Side-chain substitutions in a minibinder against a DUF4276 family protein

The surface our binder covers is mainly one face of a helix and a neighbouring loop on a DUF4276 family protein from Micromonosporaceae. It mixes hydrophobic side chains with charged ones, most of them positive.

The target sequence is: MAEGSRKPGERIVILGEDDNDRKTLKVLIAALRPDLPAGSLRDLREPITLVKGVPPERLPTKATKVSAVLRAYNRREPIRCVFMHEDADDFDPAHVPLIEKIEKTYRSLPWPVHAVVPAWEMETWWFLFPTAVASLHRSWRAPDQYLGKDVGRVRDAKERLRQCVRPAGNRSTAFRSYAESDSVHIAKKVVELGLLTPPWAARSASWLAFLEKVEAA

The starting minibinder, 91 residues long, is: GKMTRREKRRFIRRGYRFSRKLLRFFIRVSDDPAIKRAFRRILRQFRDSKRSFRRAARQLKRLAPKIKDPDIRYIALYLVGFLRKMARNAS

The predicted pose of the binder on its target:
């Protein structure tokens, strides 16, 4: 069995549609797994989508294409496991069936597949870390409106976060609106401030599911 | 249903970026220098236009039998079909 004679791979590959989300996950996973060698985390930009918007009858063809991409990559840099990210675009627990769909669709891959599905989108998780968010720009208010609450119930998390960081009252020409590219920098602040360990400022089932996948990696 | 002119422009713009990313991936994962050079040539000439999509599809189809890696060859042939679809939808 030729494949069985290879050494186990070291690359943890991150797939997803959005570049900011892949980079953010790379920061978070590296910090949650400091035992992993430097450079083991790789975000790939191919393919663009995984299961969302794919009719059921086309999922096998999609899986064949993604498998071919990963096998071609594996020849150059052997793979340990694969994280696959898509946004739920809905309240928790909608992340559960989407995780199951992703992992079922790609179950024939020769590496473990870990689906990562935030409620609505990744910005949901920033409500767990209001001090990290506020530390990014001095004009931002801490988004602490959800202390102790289930942020999986927050609609349209990105827009809500954008609203929550805006200062009340006096307008400043220095105010900077939240942008998707800030996500990576918020993750770095979360790590810098030592906020990855509990307790968190709020509750998120999709965050706990993500931590479980990172532990199993 | 028929796509609007705006929807067609969006599809083509996104497909153009996707195709460029896939060509860069082929260059990164190919280990045959002649095959890498061929992909670089295709990428260098690749533009967001109907003519360019047709040209790239023909170049990839001619290249595919020379690609020994079956996974890269499969994806290249997929890209041929995708580029032909883009060409049919381009202005």
């Amino acid at each position: 069995m030729a494949e069985g004679s290879r050494k186990p791979g070291e690359r943890i590959v991150i797939l997803g549609e959005d570049d900011n989300d892949r980079k953010t996950l790379k920061v978070l996973i590296a910090a949650l797994r400091p035992d992993l060698p430097a450079g083991s985390l790789r975000d790939l930009r191919e393919p663009i989508t995984l299961v969302k918007g794919v009719p059921p009858e086309r999922l096998p063809t999609k899986a064949t294409k993604v498998s071919a991409v990963l096998r071609a990559y594996n020849r150059r840099e052997p793979i340990r496991c694969v994280f696959m990210h898509e946004d739920a675009d809905d309240f928790d627990p909608a992340h559960v069936p989407l995780i199951e769909k992703i992992e079922k669709t790609y179950r024939s891959l020769p590496w473990p597949v870990h689906a990562v599905v935030p409620a609505w989108e990744m910005e949901t998780w920033w409500f767990l870390f209001p001090t990290a968010v506020a530390s990014l720009h001095r004009s931002w208010r801490a988004p602490d409106q959800y202390l102790g609450k289930d942020v999986g119930r927050v609609r349209d998390a990105k827009e809500r976060l954008r609203q929550c960081v805006r200062p009340a009252g006096n307008r400043s020409t220095a105010f900077r609106s939240y942008a998707e590219s800030d996500s990576v920098h918020i993750a770095k602040k979360v790590v810098e401030l030592g906020l990855l360990t509990p307790p968190w400022a709020a509750r998120s089932a999709s965050w706990l599911a993500f931590l479980e996948k990172v532990e199993a990696a | 249903g028929k796509m609007t002119r705006r929807e067609k422009r969006r599809f083509i713009r996104r497909g153009y970026r996707f195709s460029r990313k896939l060509l860069r991936f082929f260059i990164r994962v190919s280990d045959d220098p002649a095959i890498k050079r061929a992909f670089r040539r295709i990428l260098r000439q690749f533009r967001d236009s109907k003519r360019s999509f047709r040209r790239a599809a023909r170049q990839l189809k001619r290249l595919a039998p020379k690609i020994k890696d079956p996974d890269i060859r499969y994806i290249a042939l997929y890209l041929v079909g995708f580029l032909r679809k883009m060409a049919r939808n381009a202005s």

All structures and binding effects here are computed, and only experiments could confirm them.

At the start, the binder's first helix sets F25, R28 and V29 against the target. Its fourth helix brings D71, Y74, I75 and Y78, and a loop adds D69. Each mutant is made from the best design so far, which we call the working design, and compared with it.

We begin with R28Q, whose predicted hold on the target is far looser than the working design's. The binder's R28 forms a salt bridge with E46 in the target loop, and with glutamine there, no reliable bound arrangement emerges. Glutamine can hydrogen-bond but has no charge, so the lost pairing is the likely cause.

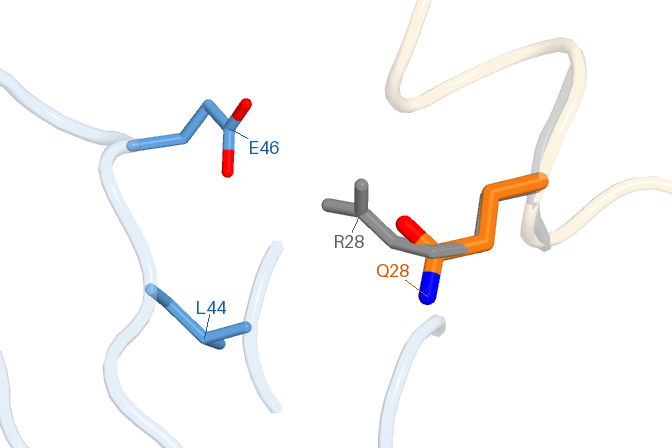
R28Q is laid onto the earlier design's pose near target L44 and E46, with the old side chain gray, the new one orange and target residues blue. Here and below, any dashes link polar atoms that lie close in one sampled model; the text goes by what most predictions agree on, which may be fewer bonds.

The I75W mutant is predicted to perform far worse than the working design. The binder's I75 rests against A68 and V69 on the target helix, whereas the mutant cannot be placed with confidence. The helices probably sit too close here to admit a tryptophan.

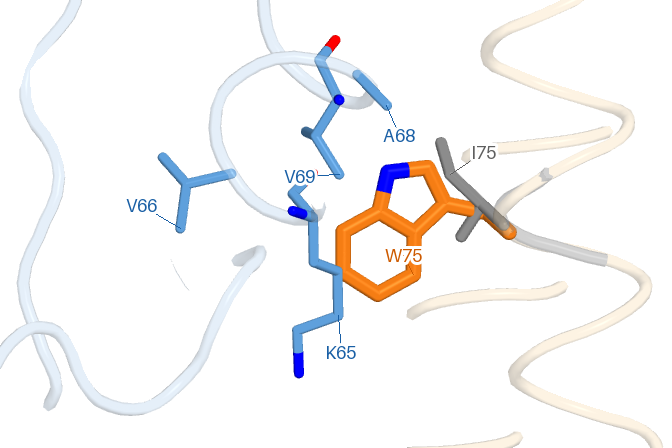
I75W is laid onto the earlier pose beside target K65, V66, A68 and V69.

With V29M included, the binder is expected to track the working design closely. Valine touches target A72 and R76, while methionine touches Y73 and R76, and the binder's R28 now lies near the like-charged target R45. This looks like an even trade, and valine stays.

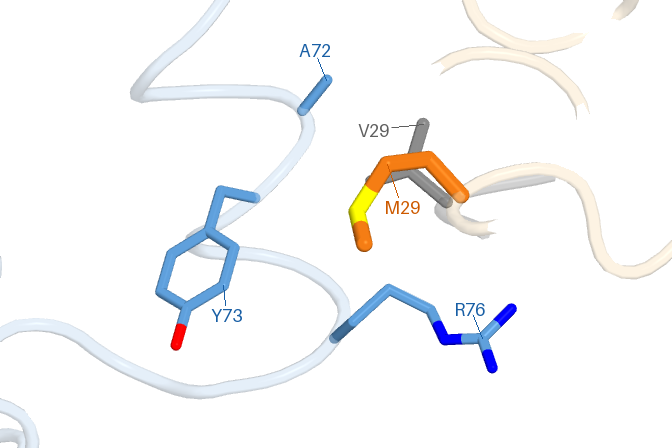
V29M is shown with target A72, Y73 and R76.

Together, R14K and D31P render the modelled binder stickier toward the target. Position 14, in the first helix, makes no lasting contact either way, and loop position 31 only grazes target R76 before and after. Elsewhere, the binder's K21 gains a salt bridge to target D19 but also approaches the positive target R22. Proline might stiffen the loop, yet neither substitution can take the credit alone. Both enter the working design.

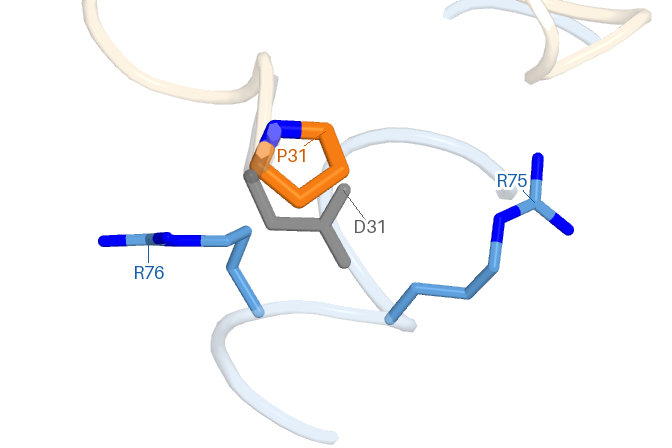
D31P is shown with target R75 and R76.

Judged against this new working design, the Y78D mutant has a far firmer predicted hold. The binder's tyrosine lies against target K65, and aspartate keeps that contact while adding a salt bridge. A negative partner apparently suits the lysine better than an aromatic ring does, and we carry D78 forward.

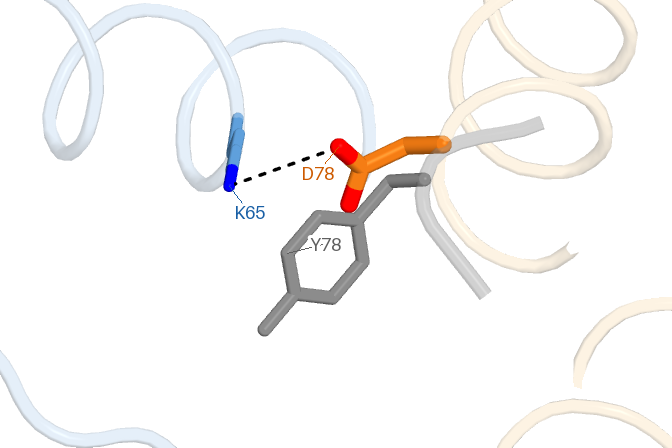
Y78D is shown with target K65.

The I75V mutant is computed to perform on par with the working design. Valine, one carbon smaller, still meets target A68 and V69. Taken with the tryptophan result, this suggests that the site tolerates a little less bulk but not much more. We keep isoleucine.

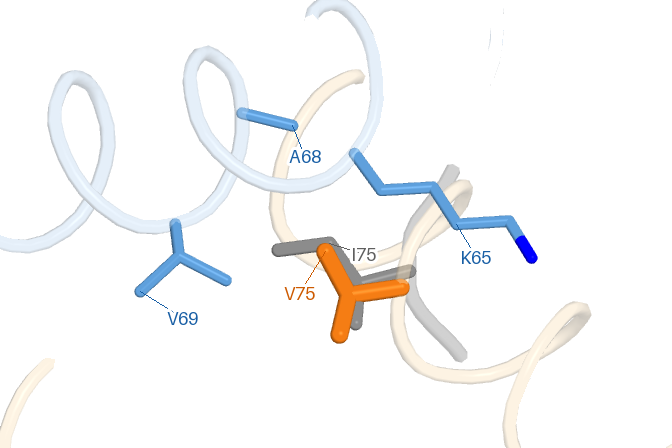
I75V is shown with target K65, A68 and V69.

With Y74Q, the binder is expected to underperform the working design badly. Its tyrosine lies across target T64, K65 and A68, and the glutamine version finds no convincing fit. A slim polar side chain presumably cannot replace the ring's broad packing surface, so Y74 stays.

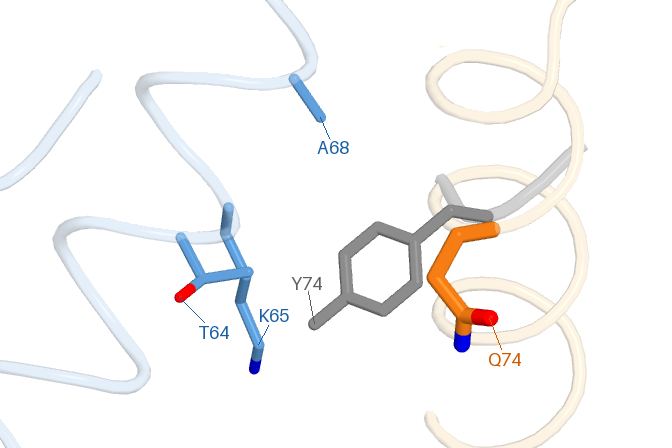
Y74Q is laid onto the earlier pose beside target T64, K65 and A68.

In the prediction, F25V makes the binder much less sticky. Its phenylalanine spans the target's loop and helix, touching E46, V69, A72 and Y73. With valine, the binder's placement becomes uncertain. Valine is hydrophobic too, but probably too short to cover that span, and we retain F25.

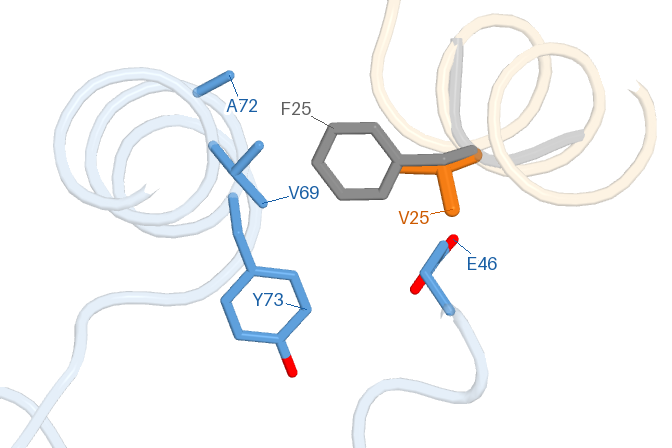
F25V is laid onto the earlier pose beside target E46, V69, A72 and Y73.

The D71W mutant's computed grip is far looser than the working design's. The binder's D71 nestles against target A68 and R71 and forms salt bridges with target R71 and R75. Tryptophan yields no trustworthy complex. It removes the charge and adds bulk, and either could be responsible.

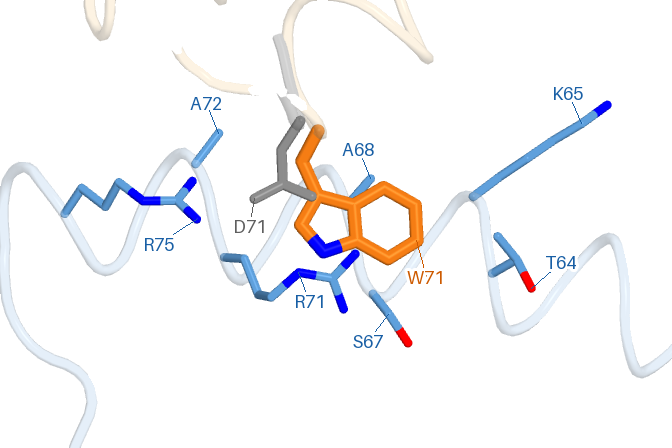
D71W is laid onto the earlier pose among target residues including A68, R71, A72 and R75.

The L22W mutant is predicted to perform better than the working design. Leucine, in the binder's first helix, has no consistent contact with the target, but tryptophan reaches target E46, I48 and V69. There are adjustments nearby: binder K21 and F25 lose their packing against target E46 and Y73, respectively, and binder R28 comes near the positive target R45. The large ring seems to more than compensate by filling space between loop and helix. W22 joins the working design.

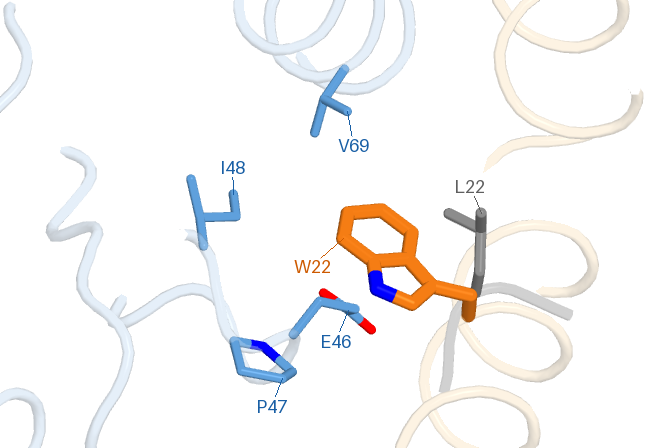
L22W is shown with target E46, P47, I48 and V69.

As long as it carries F25Q, the binder is expected to fall far short of the working design. Phenylalanine now contacts target E46, V69 and A72, and glutamine leaves no dependable binding arrangement. Since neither a small hydrophobic residue nor a longer polar one can stand in, a large nonpolar surface is probably what matters.

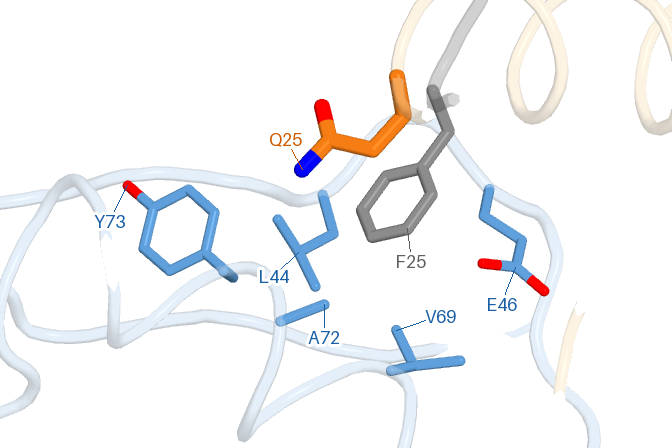
F25Q is shown with target L44, E46, V69, A72 and Y73.

The pair K21R and D71V leaves the modelled binder far less sticky. In the first helix, the new arginine gives up lysine's contact with target P47, gains a salt bridge to target D19 and a hydrogen bond to the backbone of target R45, and remains near target R22. Valine at binder position 71 touches target A68 and R75 but loses the salt bridges to R71 and R75. That loss is a plausible cause, consistent with D71W, though the two substitutions are not separated here. Neither is kept.

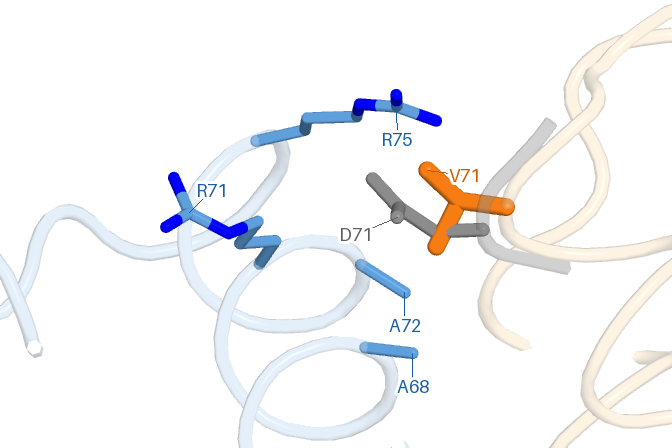
D71V is shown with target A68, R71, A72 and R75.

For P31A, the predicted hold is neither firmer nor looser than the working design's. Alanine, like proline, only brushes target R76. Proline's rigidity therefore seems unnecessary in this binder loop, which weakens our earlier guess about stiffening. P31 remains.

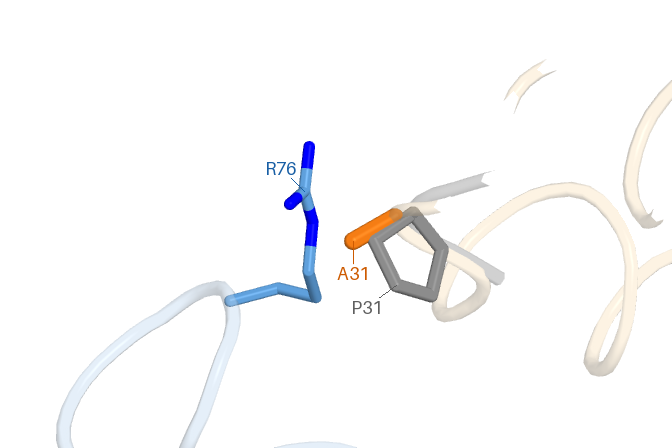
P31A is shown with target R76.

The I12V mutant performs about as well as the working design in the calculation. Neither side chain at this first-helix position keeps contact with the target, which probably explains the indifference. We stay with isoleucine.

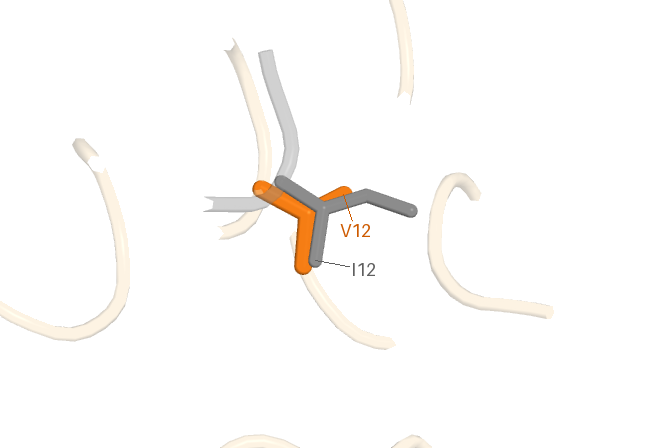
I12V is shown with no target residue close enough to be drawn.

With W22Y and S49N, the binder is expected to keep pace with the working design. Tyrosine retains the contact with target E46 and exchanges packing against I48 and V69 for a hydrogen bond to the backbone of target P47. Binder loop position 49 makes no stable contact in either form. The hydrogen bond may offset the lost packing, but the pair is not adopted.

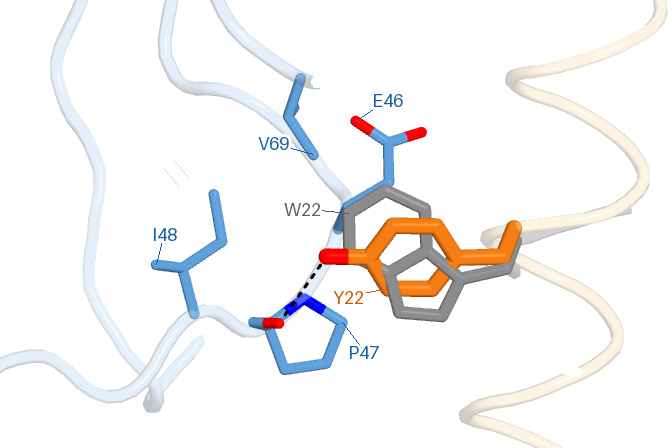
W22Y is shown with target E46, P47, I48 and V69.

I72W is predicted to render the binder far less sticky. The isoleucine, in the binder's fourth helix, only skims target A72, yet the tryptophan mutant has no well-defined position on the target. So slight a contact does not explain so large a loss. The ring may crowd the interface or disturb the binder's own fold, and I72 stays.

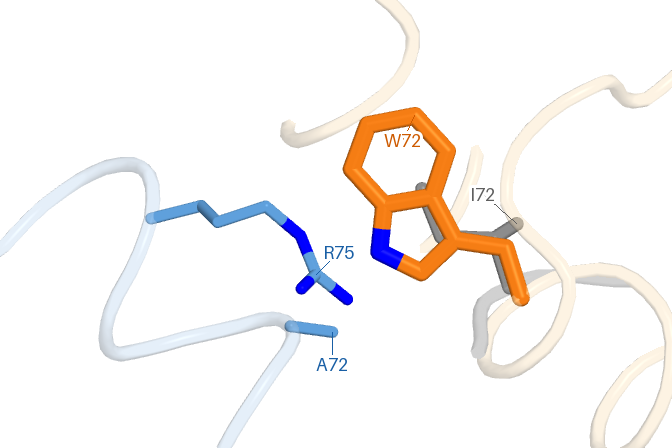
I72W is laid onto the earlier pose beside target A72 and R75.

Combining W22Y with I75V gives a computed hold about as firm as the working design's. Tyrosine again touches target E46 and hydrogen-bonds to the P47 backbone, in place of tryptophan's wider packing. Valine preserves isoleucine's contacts with target A68 and V69, and the binder's K21 gains a salt bridge to target D19. The two smaller side chains appear tolerable together, and the working design is unchanged.

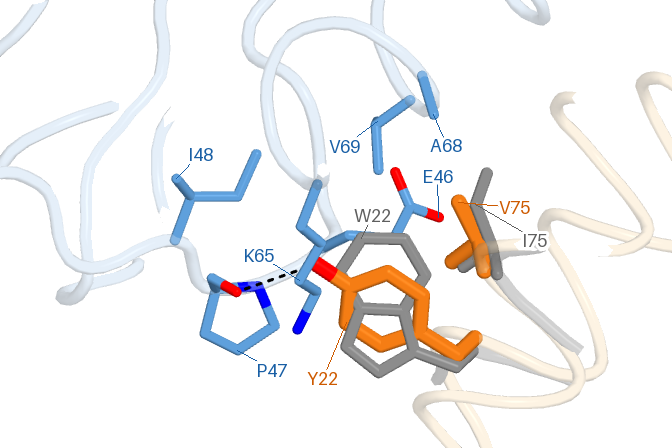
W22Y and I75V are shown with target E46, P47, I48, K65, A68 and V69.

The best design overall carries R14K, L22W, D31P and Y78D. It has a confidently modelled interface and is predicted to bind far better than the start.

Its sequence is: GKMTRREKRRFIRKGYRFSRKWLRFFIRVSPDPAIKRAFRRILRQFRDSKRSFRRAARQLKRLAPKIKDPDIRYIALDLVGFLRKMARNAS

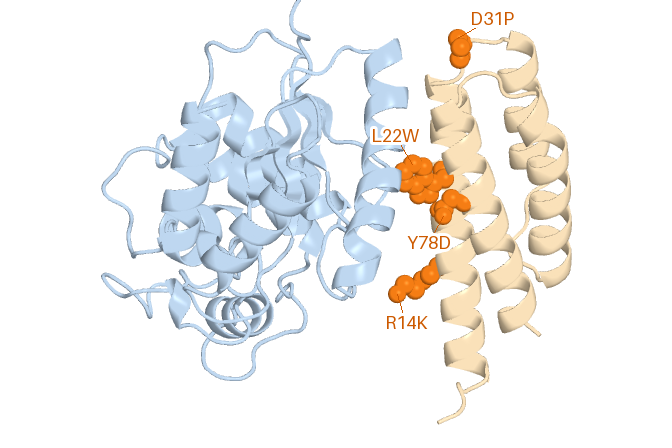
The whole final complex shows the target in pale blue and the binder in pale orange, with side chains that differ from the start as orange spheres.

So what does this target want from a binder? The predictions favor complementary charges: aspartate at binder position 78 for target K65, aspartate at 71 for target R71 and R75, and arginine at 28 for target E46. They also favor aromatic rings, with phenylalanine at binder position 25 spanning loop and helix, tyrosine at 74 over target T64 and K65, and tryptophan at 22 against the loop, where tyrosine does comparably in the pairs tested.

Facing target A68 and V69, binder position 75 is best kept compact and hydrophobic, as isoleucine or valine, while position 29 accepts valine or methionine. What the predictions warn against in the binder is removing the charge at 28 or 71, giving up the rings at 25 or 74, and putting tryptophan at 71, 72 or 75, where its fourth helix lies along the target's helix.